# Mutating a minibinder against a Sinorhizobium phasin domain protein

A helical surface that mixes greasy side chains with glutamates and glutamines poses a chemical problem: a binder must cover the hydrophobic groups while leaving their polar neighbours with water or another partner. The target here, a phasin domain-containing protein from Sinorhizobium, presented such a surface.

Target sequence: MTKNAEKSLEPLENPFFSHSKAINPHAFEAQKLVDSIFESTTTAGIELTLKTITALQANAEANFSQLQALLEADSPSQVVELQSAFVRKRVDASVDQIRESQALTSKVLVDVSNSFKDFFKQFLAESKAA

Starting minibinder, 84 residues: SLVEAAKEGASPEEREEIEEDAEEILELIEEGRERFLDSARRQERMMRLYREAFERAASLPGGPPHVRVNVEGHDIFVPNPRAQ

The two are predicted to dock like this:
Amino acid sequence: MTKNAEKSLEPLENPFFSHSKAINPHAFEAQKLVDSIFESTTTAGIELTLKTITALQANAEANFSQLQALLEADSPSQVVELQSAFVRKRVDASVDQIRESQALTSKVLVDVSNSFKDFFKQFLAESKAA
Amino acid sequence: SLVEAAKEGASPEEREEIEEDAEEILELIEEGRERFLDSARRQERMMRLYREAFERAASLPGGPPHVRVNVEGHDIFVPNPRAQ
Repeated sequence: MTKNAEKSLEPLENPFFSHSKAINPHAFEAQKLVDSIFESTTTAGIELTLKTITALQANAEANFSQLQALLEADSPSQVVELQSAFVRKRVDASVDQIRESQALTSKVLVDVSNSFKDFFKQFLAESKAA
Repeated sequence: SLVEAAKEGASPEEREEIEEDAEEILELIEEGRERFLDSARRQERMMRLYREAFERAASLPGGPPHVRVNVEGHDIFVPNPRAQ
């Protein structure tokens, strides 16, 4: 079976990587690092997208409920009270939504850092291989 | 309610207009809620299906760089983080 694999398996690479066969012993670990970072960042992107959609749904429902409450208000003083409470609730919700996004971002940073630590540990161990 | 307060002191013709306007506003509010939340729920469902497809692709080592995964009857194309 023909083996153009080194060059045909490098969709993003220039031909100089195909020429550097001396780094093939480390290619497996480098690919594992790339795969791990890609999975971690893609997973975080999916979760951030879902959190964003959930937040939009909650914010929209709050807005529509507030519009209905204002139409049903009995006095101008009740309108002021409704708007004051609404603003306070929206600020609290925004703080919570920001905290959730920051927590997810922190998790991604930890996961990526661990991927780099694992790569360098294995890279150093392989470089010392006698 | 503001509708009832606006109707106080109004002529019969003015009350009828107020009631028609209030009904229209309520319909617009409800239509806006339904359309926005339905769109957001559809987006959430598709993203959830994409997450499941990506998790399935990531659970199997090797394979092509992009895979088709069927989730709940939908064919979803995802990148394979374990491609080799």

The binder's second helix lay along the site, with its N-terminus at one end of the interface and its C-terminal strand and loop at the other. All structures and binding effects described here were computed, and none was measured. Each mutant was made from, and compared with, the working design, meaning the best so far. Target residues are always labelled as such; all others belong to the binder.

## 1. K7M+Q43D

This pair was predicted to be very harmful. K7, in the first helix, had lacked a steady target contact, and Q43, in the second, had only grazed target I53. The mutant could not be placed reliably on the target, a failure those sparse contacts did not explain.

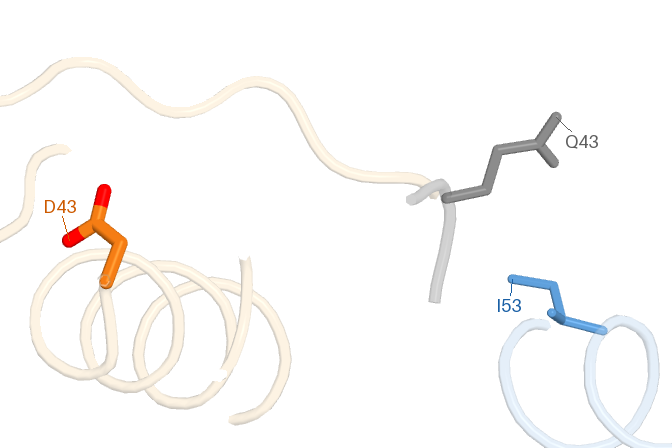
Q43D overlaid on the earlier pose near target I53, with the old side chain gray, the new one orange and target residues blue. The close-ups each come from a single predicted structure, whose polar contacts are dashed; the discussion ignores those that don't recur across predictions.

## 2. L26N+A40I

Together these second-helix mutations were predicted to be harmless, but offered no gain and were not kept. N26 exchanged leucine's packing against target L71 for a hydrogen bond to target Q68, while I40 met target Q57 as alanine had. I29 and F36 gained packing and E44 lost its hydrogen bond to target Q57, so gains and losses may have cancelled.

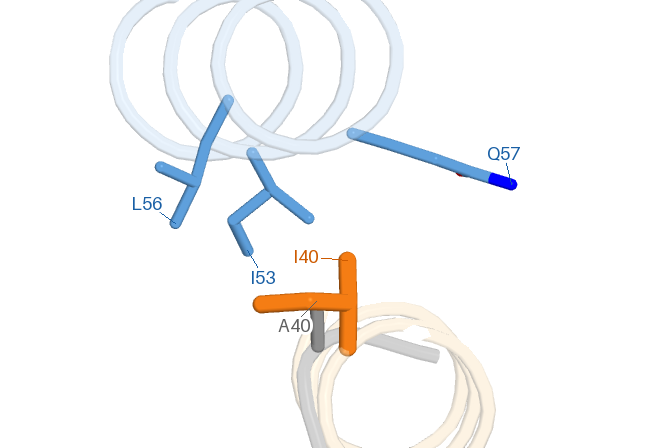
A40I beside target I53, L56 and Q57.

## 3. A22K

A22K was predicted to be helpful and entered the working design. Alanine at this second-helix position had made no steady contact, whereas lysine reached target L71. I25 also gained packing against target L71, and R33 against target E61. Lysine carries its charge on a long hydrocarbon stem, which probably let it cover the leucine while keeping its tip in water.

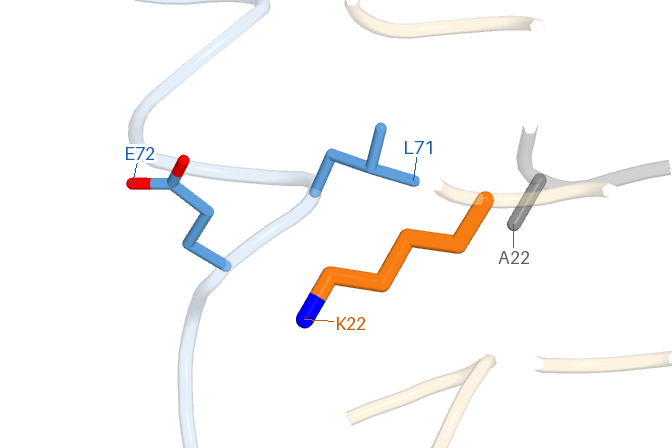
A22K with target L71 and E72.

## 4. F36I

The prediction for F36I was strongly harmful. Midway along the second helix, the phenylalanine had rested against target A60 and F64; with isoleucine, no dependable binding arrangement emerged. Isoleucine branches close to the backbone, and that shape may have fitted poorly here.

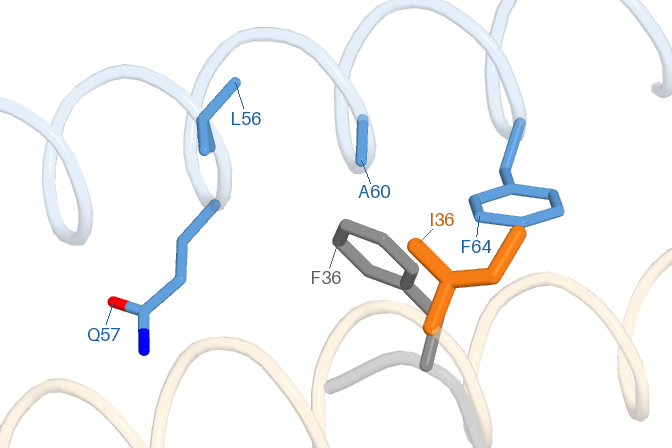
F36I superimposed on the earlier pose, with target L56, Q57, A60 and F64.

## 5. R33K+F36I

This mutant was predicted to be very harmful, and its placement was uncertain. R33, in the second helix, had lain against target E61 and F64, forming a salt bridge with that glutamate and hydrogen bonds to target S65 and Q68. Lysine retains the charge without arginine's broad hydrogen-bonding head. However, F36I had been damaging alone, so the effect of R33K could not be separated.

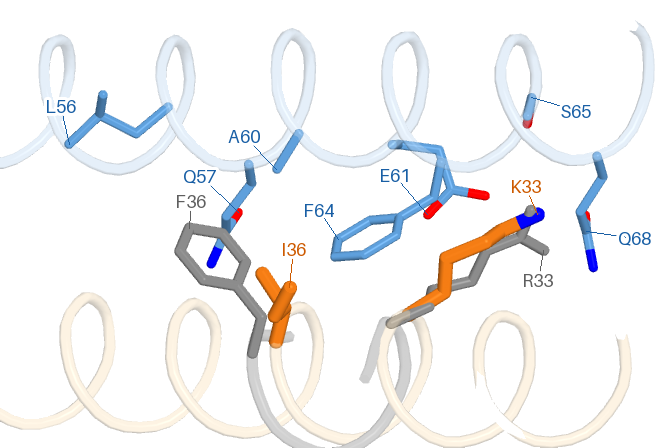
R33K+F36I laid onto the earlier pose, with target residues including A60, E61, F64, S65 and Q68.

## 6. R51I

Isoleucine at position 51 was predicted to be severely harmful. Late in the second helix, R51 had done two jobs, packing against target I46 and L50 and pairing with the charge of target E47. The mutant yielded no reliable complex, plausibly because isoleucine offered neither the reach nor the charge.

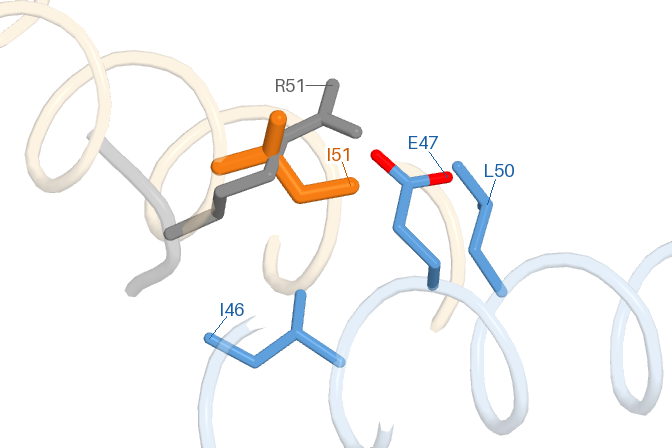
R51I near target I46, E47 and L50.

## 7. Q43R

Q43R was predicted to be harmless, and the working design stayed unchanged. Arginine merely brushed target I53, as glutamine had, so the added charge apparently found no partner.

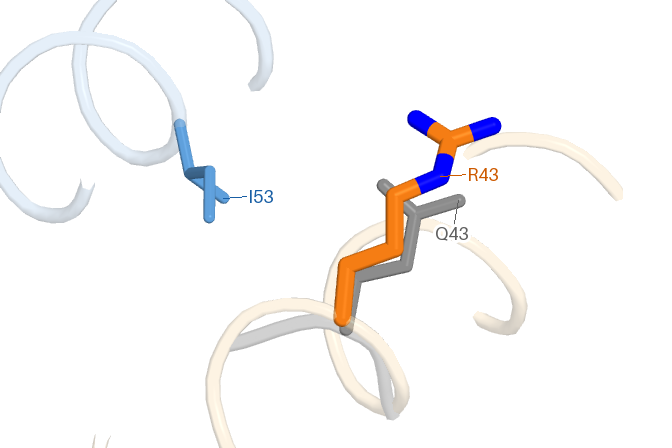
Q43R next to target I53.

## 8. R51T

R51T came out as very harmful in the prediction, with no trustworthy placement. Threonine is polar, but too short and uncharged to replace the salt bridge to target E47. Together with R51I, this suggested a need for length and positive charge, although both replacements also branch near the backbone, which helices tend to disfavor.

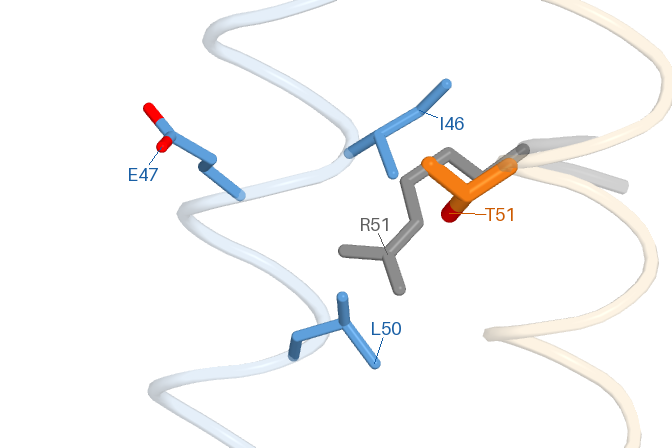
R51T alongside target I46, E47 and L50.

## 9. L26F+L37F

The two phenylalanines were predicted to be harmless and were not carried forward. F26 touched target Q68 and L71 just as leucine had. F37 kept its contact with target Q57 and added target E61, while R33 lost its packing against that glutamate. The extra bulk seemed only to redistribute contact.

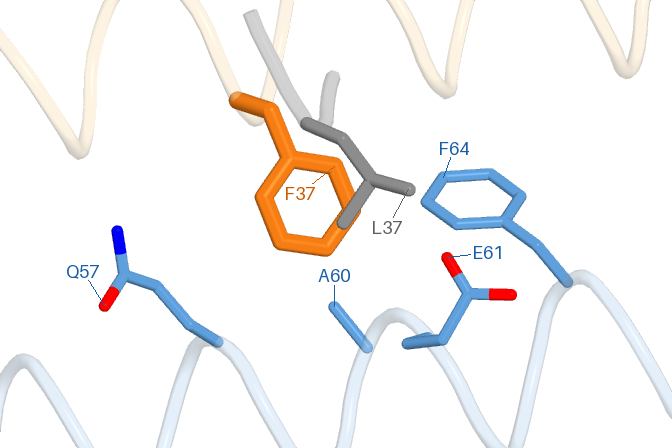
L37F among target Q57, A60, E61 and F64.

## 10. E44R

This charge reversal was predicted to be highly harmful. E44, in the second helix, had only skimmed target L50, I53, T54 and Q57. R44 lay against target I46, and the binder adopted a different pose. Even a lightly engaged residue could thus influence how the modelled partners lined up.

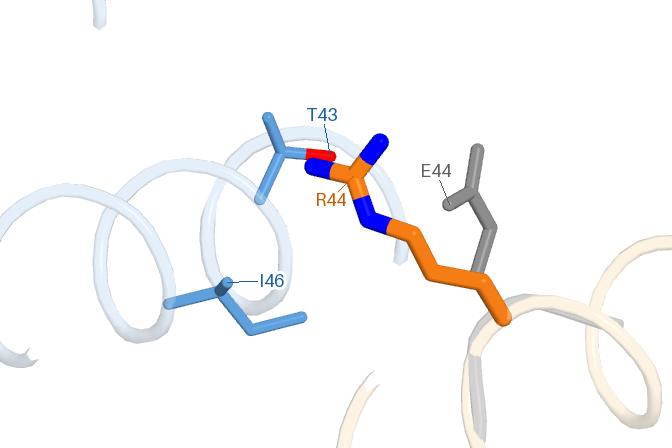
E44R with target T43 and I46, the old binder laid onto the new pose.

## 11. F36S+F77L

F36S+F77L was predicted to be helpful, and both mutations joined A22K in the working design. S36 gave up the ring's packing against target A60 and F64 for a hydrogen bond to target Q57. Elsewhere, Q43 settled against target I53, and R51 lost its packing with target L50.

Position 77, in the second strand, made no steady target contact before or after. Serine's hydroxyl meeting the glutamine amide was therefore the more visible explanation, but neither mutation was tested alone.

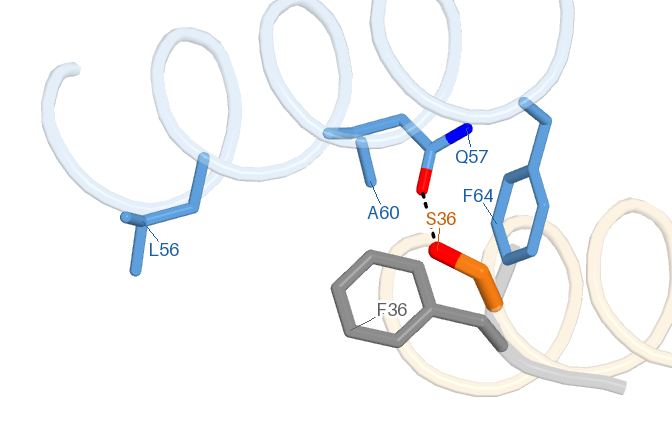
F36S facing target L56, Q57, A60 and F64.

## 12. R82K

Lysine at position 82 was predicted to be harmless and was not adopted. In the C-terminal loop, arginine's salt bridge to target E39 gave way to a glancing contact. That bridge apparently contributed little, as often happens when water competes for both charges.

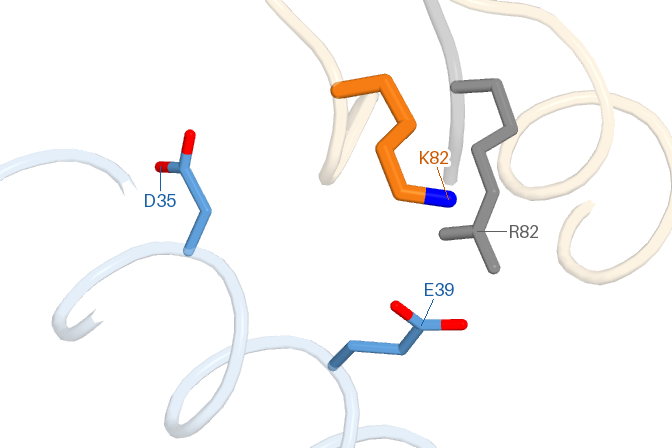
R82K near target D35 and E39.

## 13. S36K

S36K was predicted to be very harmful. Lysine reached target F64 but gave up the hydrogen bond to target Q57. R33 also lost its hydrogen bond to target S65, and Q43 its packing against target I53. Since phenylalanine had been workable here, size alone was an unlikely cause; a positive charge one turn from R33 may have disturbed the arrangement.

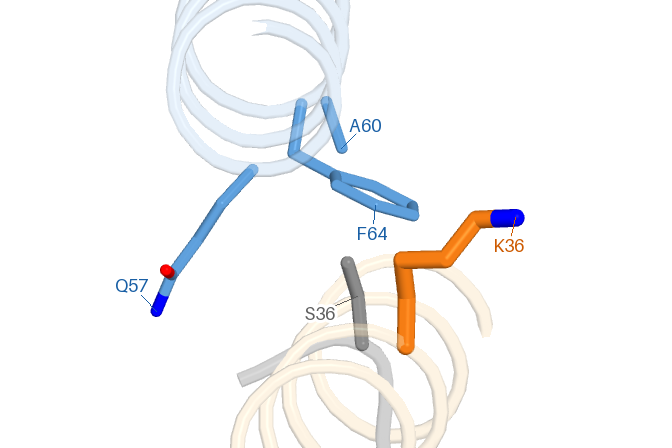
S36K with target Q57, A60 and F64.

## 14. R82H

The prediction for R82H was harmless, and arginine stayed in place. Histidine replaced the salt bridge to target E39 with a hydrogen bond to target D35, again suggesting that this loop position tolerated different polar side chains.

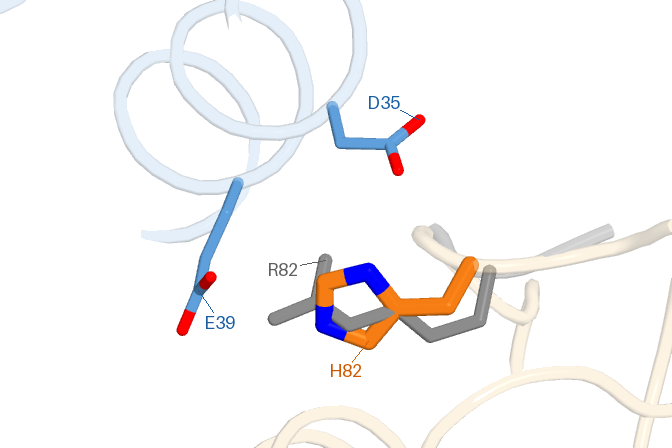
R82H beside target D35 and E39.

## 15. A40Q+Y50L

These second-helix mutations were predicted to be strongly harmful. Q40 retained target Q57 and added target I53, but L50 lost tyrosine's contact with target I46. The salt bridge from R51 to target E47 disappeared, as did packing by F54 on target E39 and P79 on target F38. New contacts from L2, I29 and R82 did not compensate. Losing the ring may have loosened this end, though the two effects were not separated.

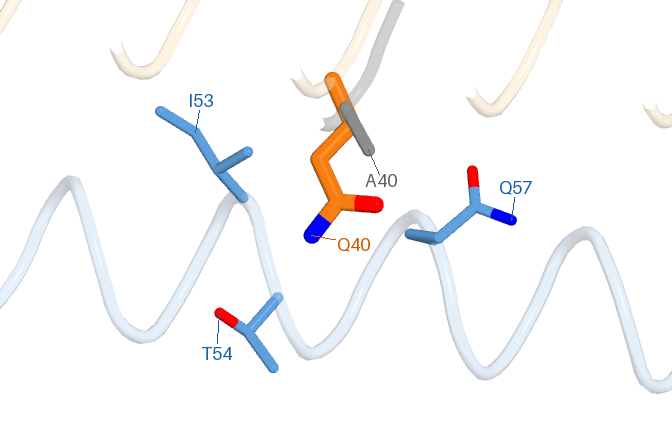
A40Q among target I53, T54 and Q57.

## 16. R33A

Trimming R33 to alanine was predicted to be very harmful. A33 still touched target F64, but could not form the salt bridge to target E61 or the hydrogen bonds to target S65 and Q68. S36 lost its hydrogen bond and Q43 its packing, although R51 regained target L50. Arginine's polar network probably helped seat the middle of the helix.

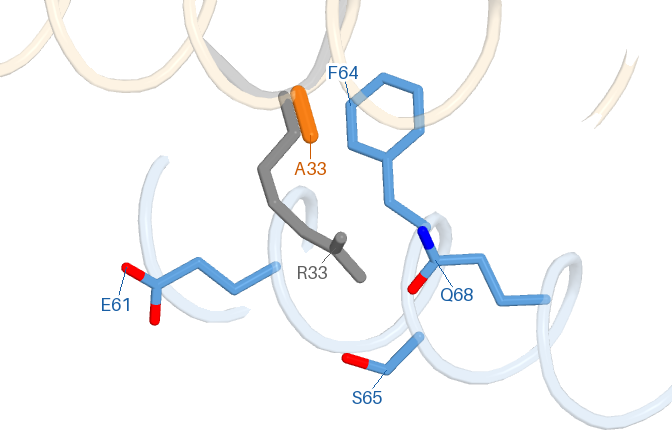
R33A opposite target E61, F64, S65 and Q68.

## 17. R48Y

R48Y was predicted to be harmless and was left out. Tyrosine at this second-helix position lay against target L50, which arginine had scarcely reached, but the added packing brought no clear modelled benefit.

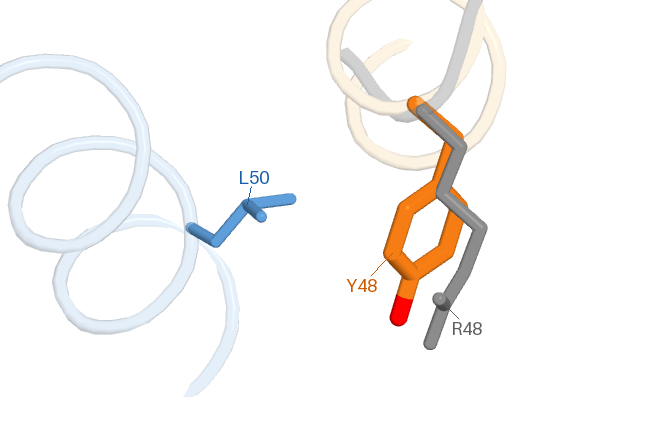
R48Y by target L50, the old binder overlaid on the new pose.

## 18. K22N+E44D

Shortening both side chains was predicted to be severely harmful. N22 only grazed target L71, while D44, like E44, made slight contact with target L50 and I53. S36 lost its bond to target Q57, and Q43 its packing against target I53. The result fitted a need for reach at position 22, but aspartate, a poorer helix former than glutamate, may have contributed.

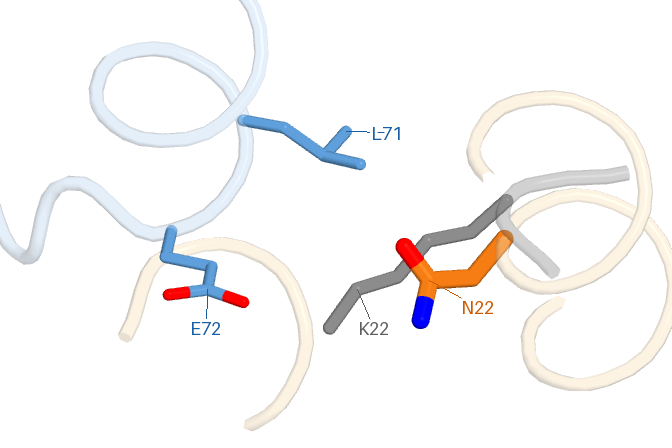
K22N near target L71 and E72.

## 19. S1H+K22W

This combination was predicted to be very harmful. The N-terminal S1 had nestled against target A73 and made backbone hydrogen bonds with target A73 and D74, while K22 had covered target L71. The mutant had no reliable docked position. Either ring might have crowded this end of the site, but neither was tested alone.

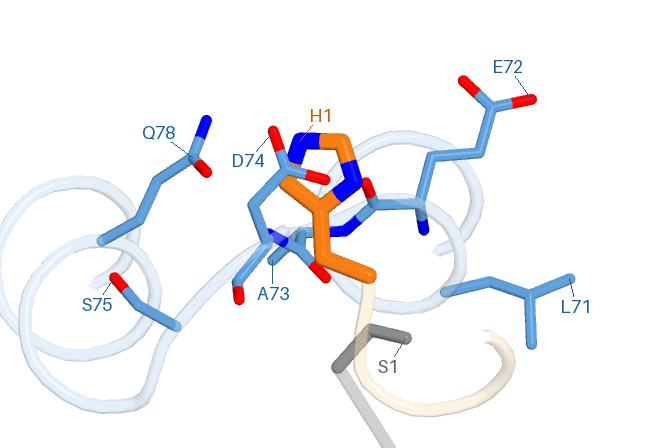
S1H laid onto the earlier pose, with target L71, E72, A73, D74, S75 and Q78.

## What the target wants from a binder

The best design was mutant 11, carrying A22K+F36S+F77L. It was predicted to be far better than the start, with a confidently modelled interface.

Final sequence: SLVEAAKEGASPEEREEIEEDKEEILELIEEGRERSLDSARRQERMMRLYREAFERAASLPGGPPHVRVNVEGHDILVPNPRAQ

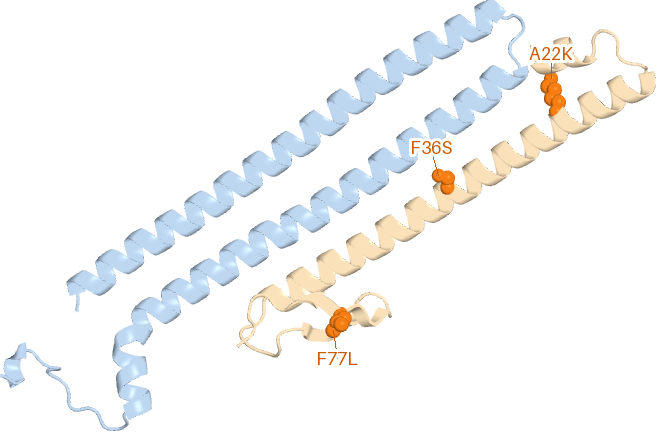
The final complex, with the target pale blue, the binder pale orange and the side chains changed from the start as orange spheres.

The predictions favored a long helix that covered hydrophobic patches at both ends and met the polar residues between them. At one end, K22, I25, L26 and I29 supplied hydrocarbon surface for target F64, L67 and L71, while S1 paired with the target's loop backbone. At the other, the large side chains of M47, Y50 and F54 gathered around target I46, and P79 and P81 covered target F38.

Arginines at 33 and 51, facing target E61 and E47, had the clearest support as anchors. A long side chain at 22 was also favored, as was serine at 36 facing target Q57, although serine was only tested alongside F77L. Positions 26, 37, 48 and 82 accepted substitutions without gain, as did 43 with arginine.

The predictions argued against shortening either anchor, placing isoleucine or lysine at 36, or reversing the charge at 44. They also disfavored K7M+Q43D, A40Q+Y50L, K22N+E44D and S1H+K22W as pairs. Added packing alone was no guarantee of better predicted binding, especially when salt bridges or hydrogen bonds were lost with it.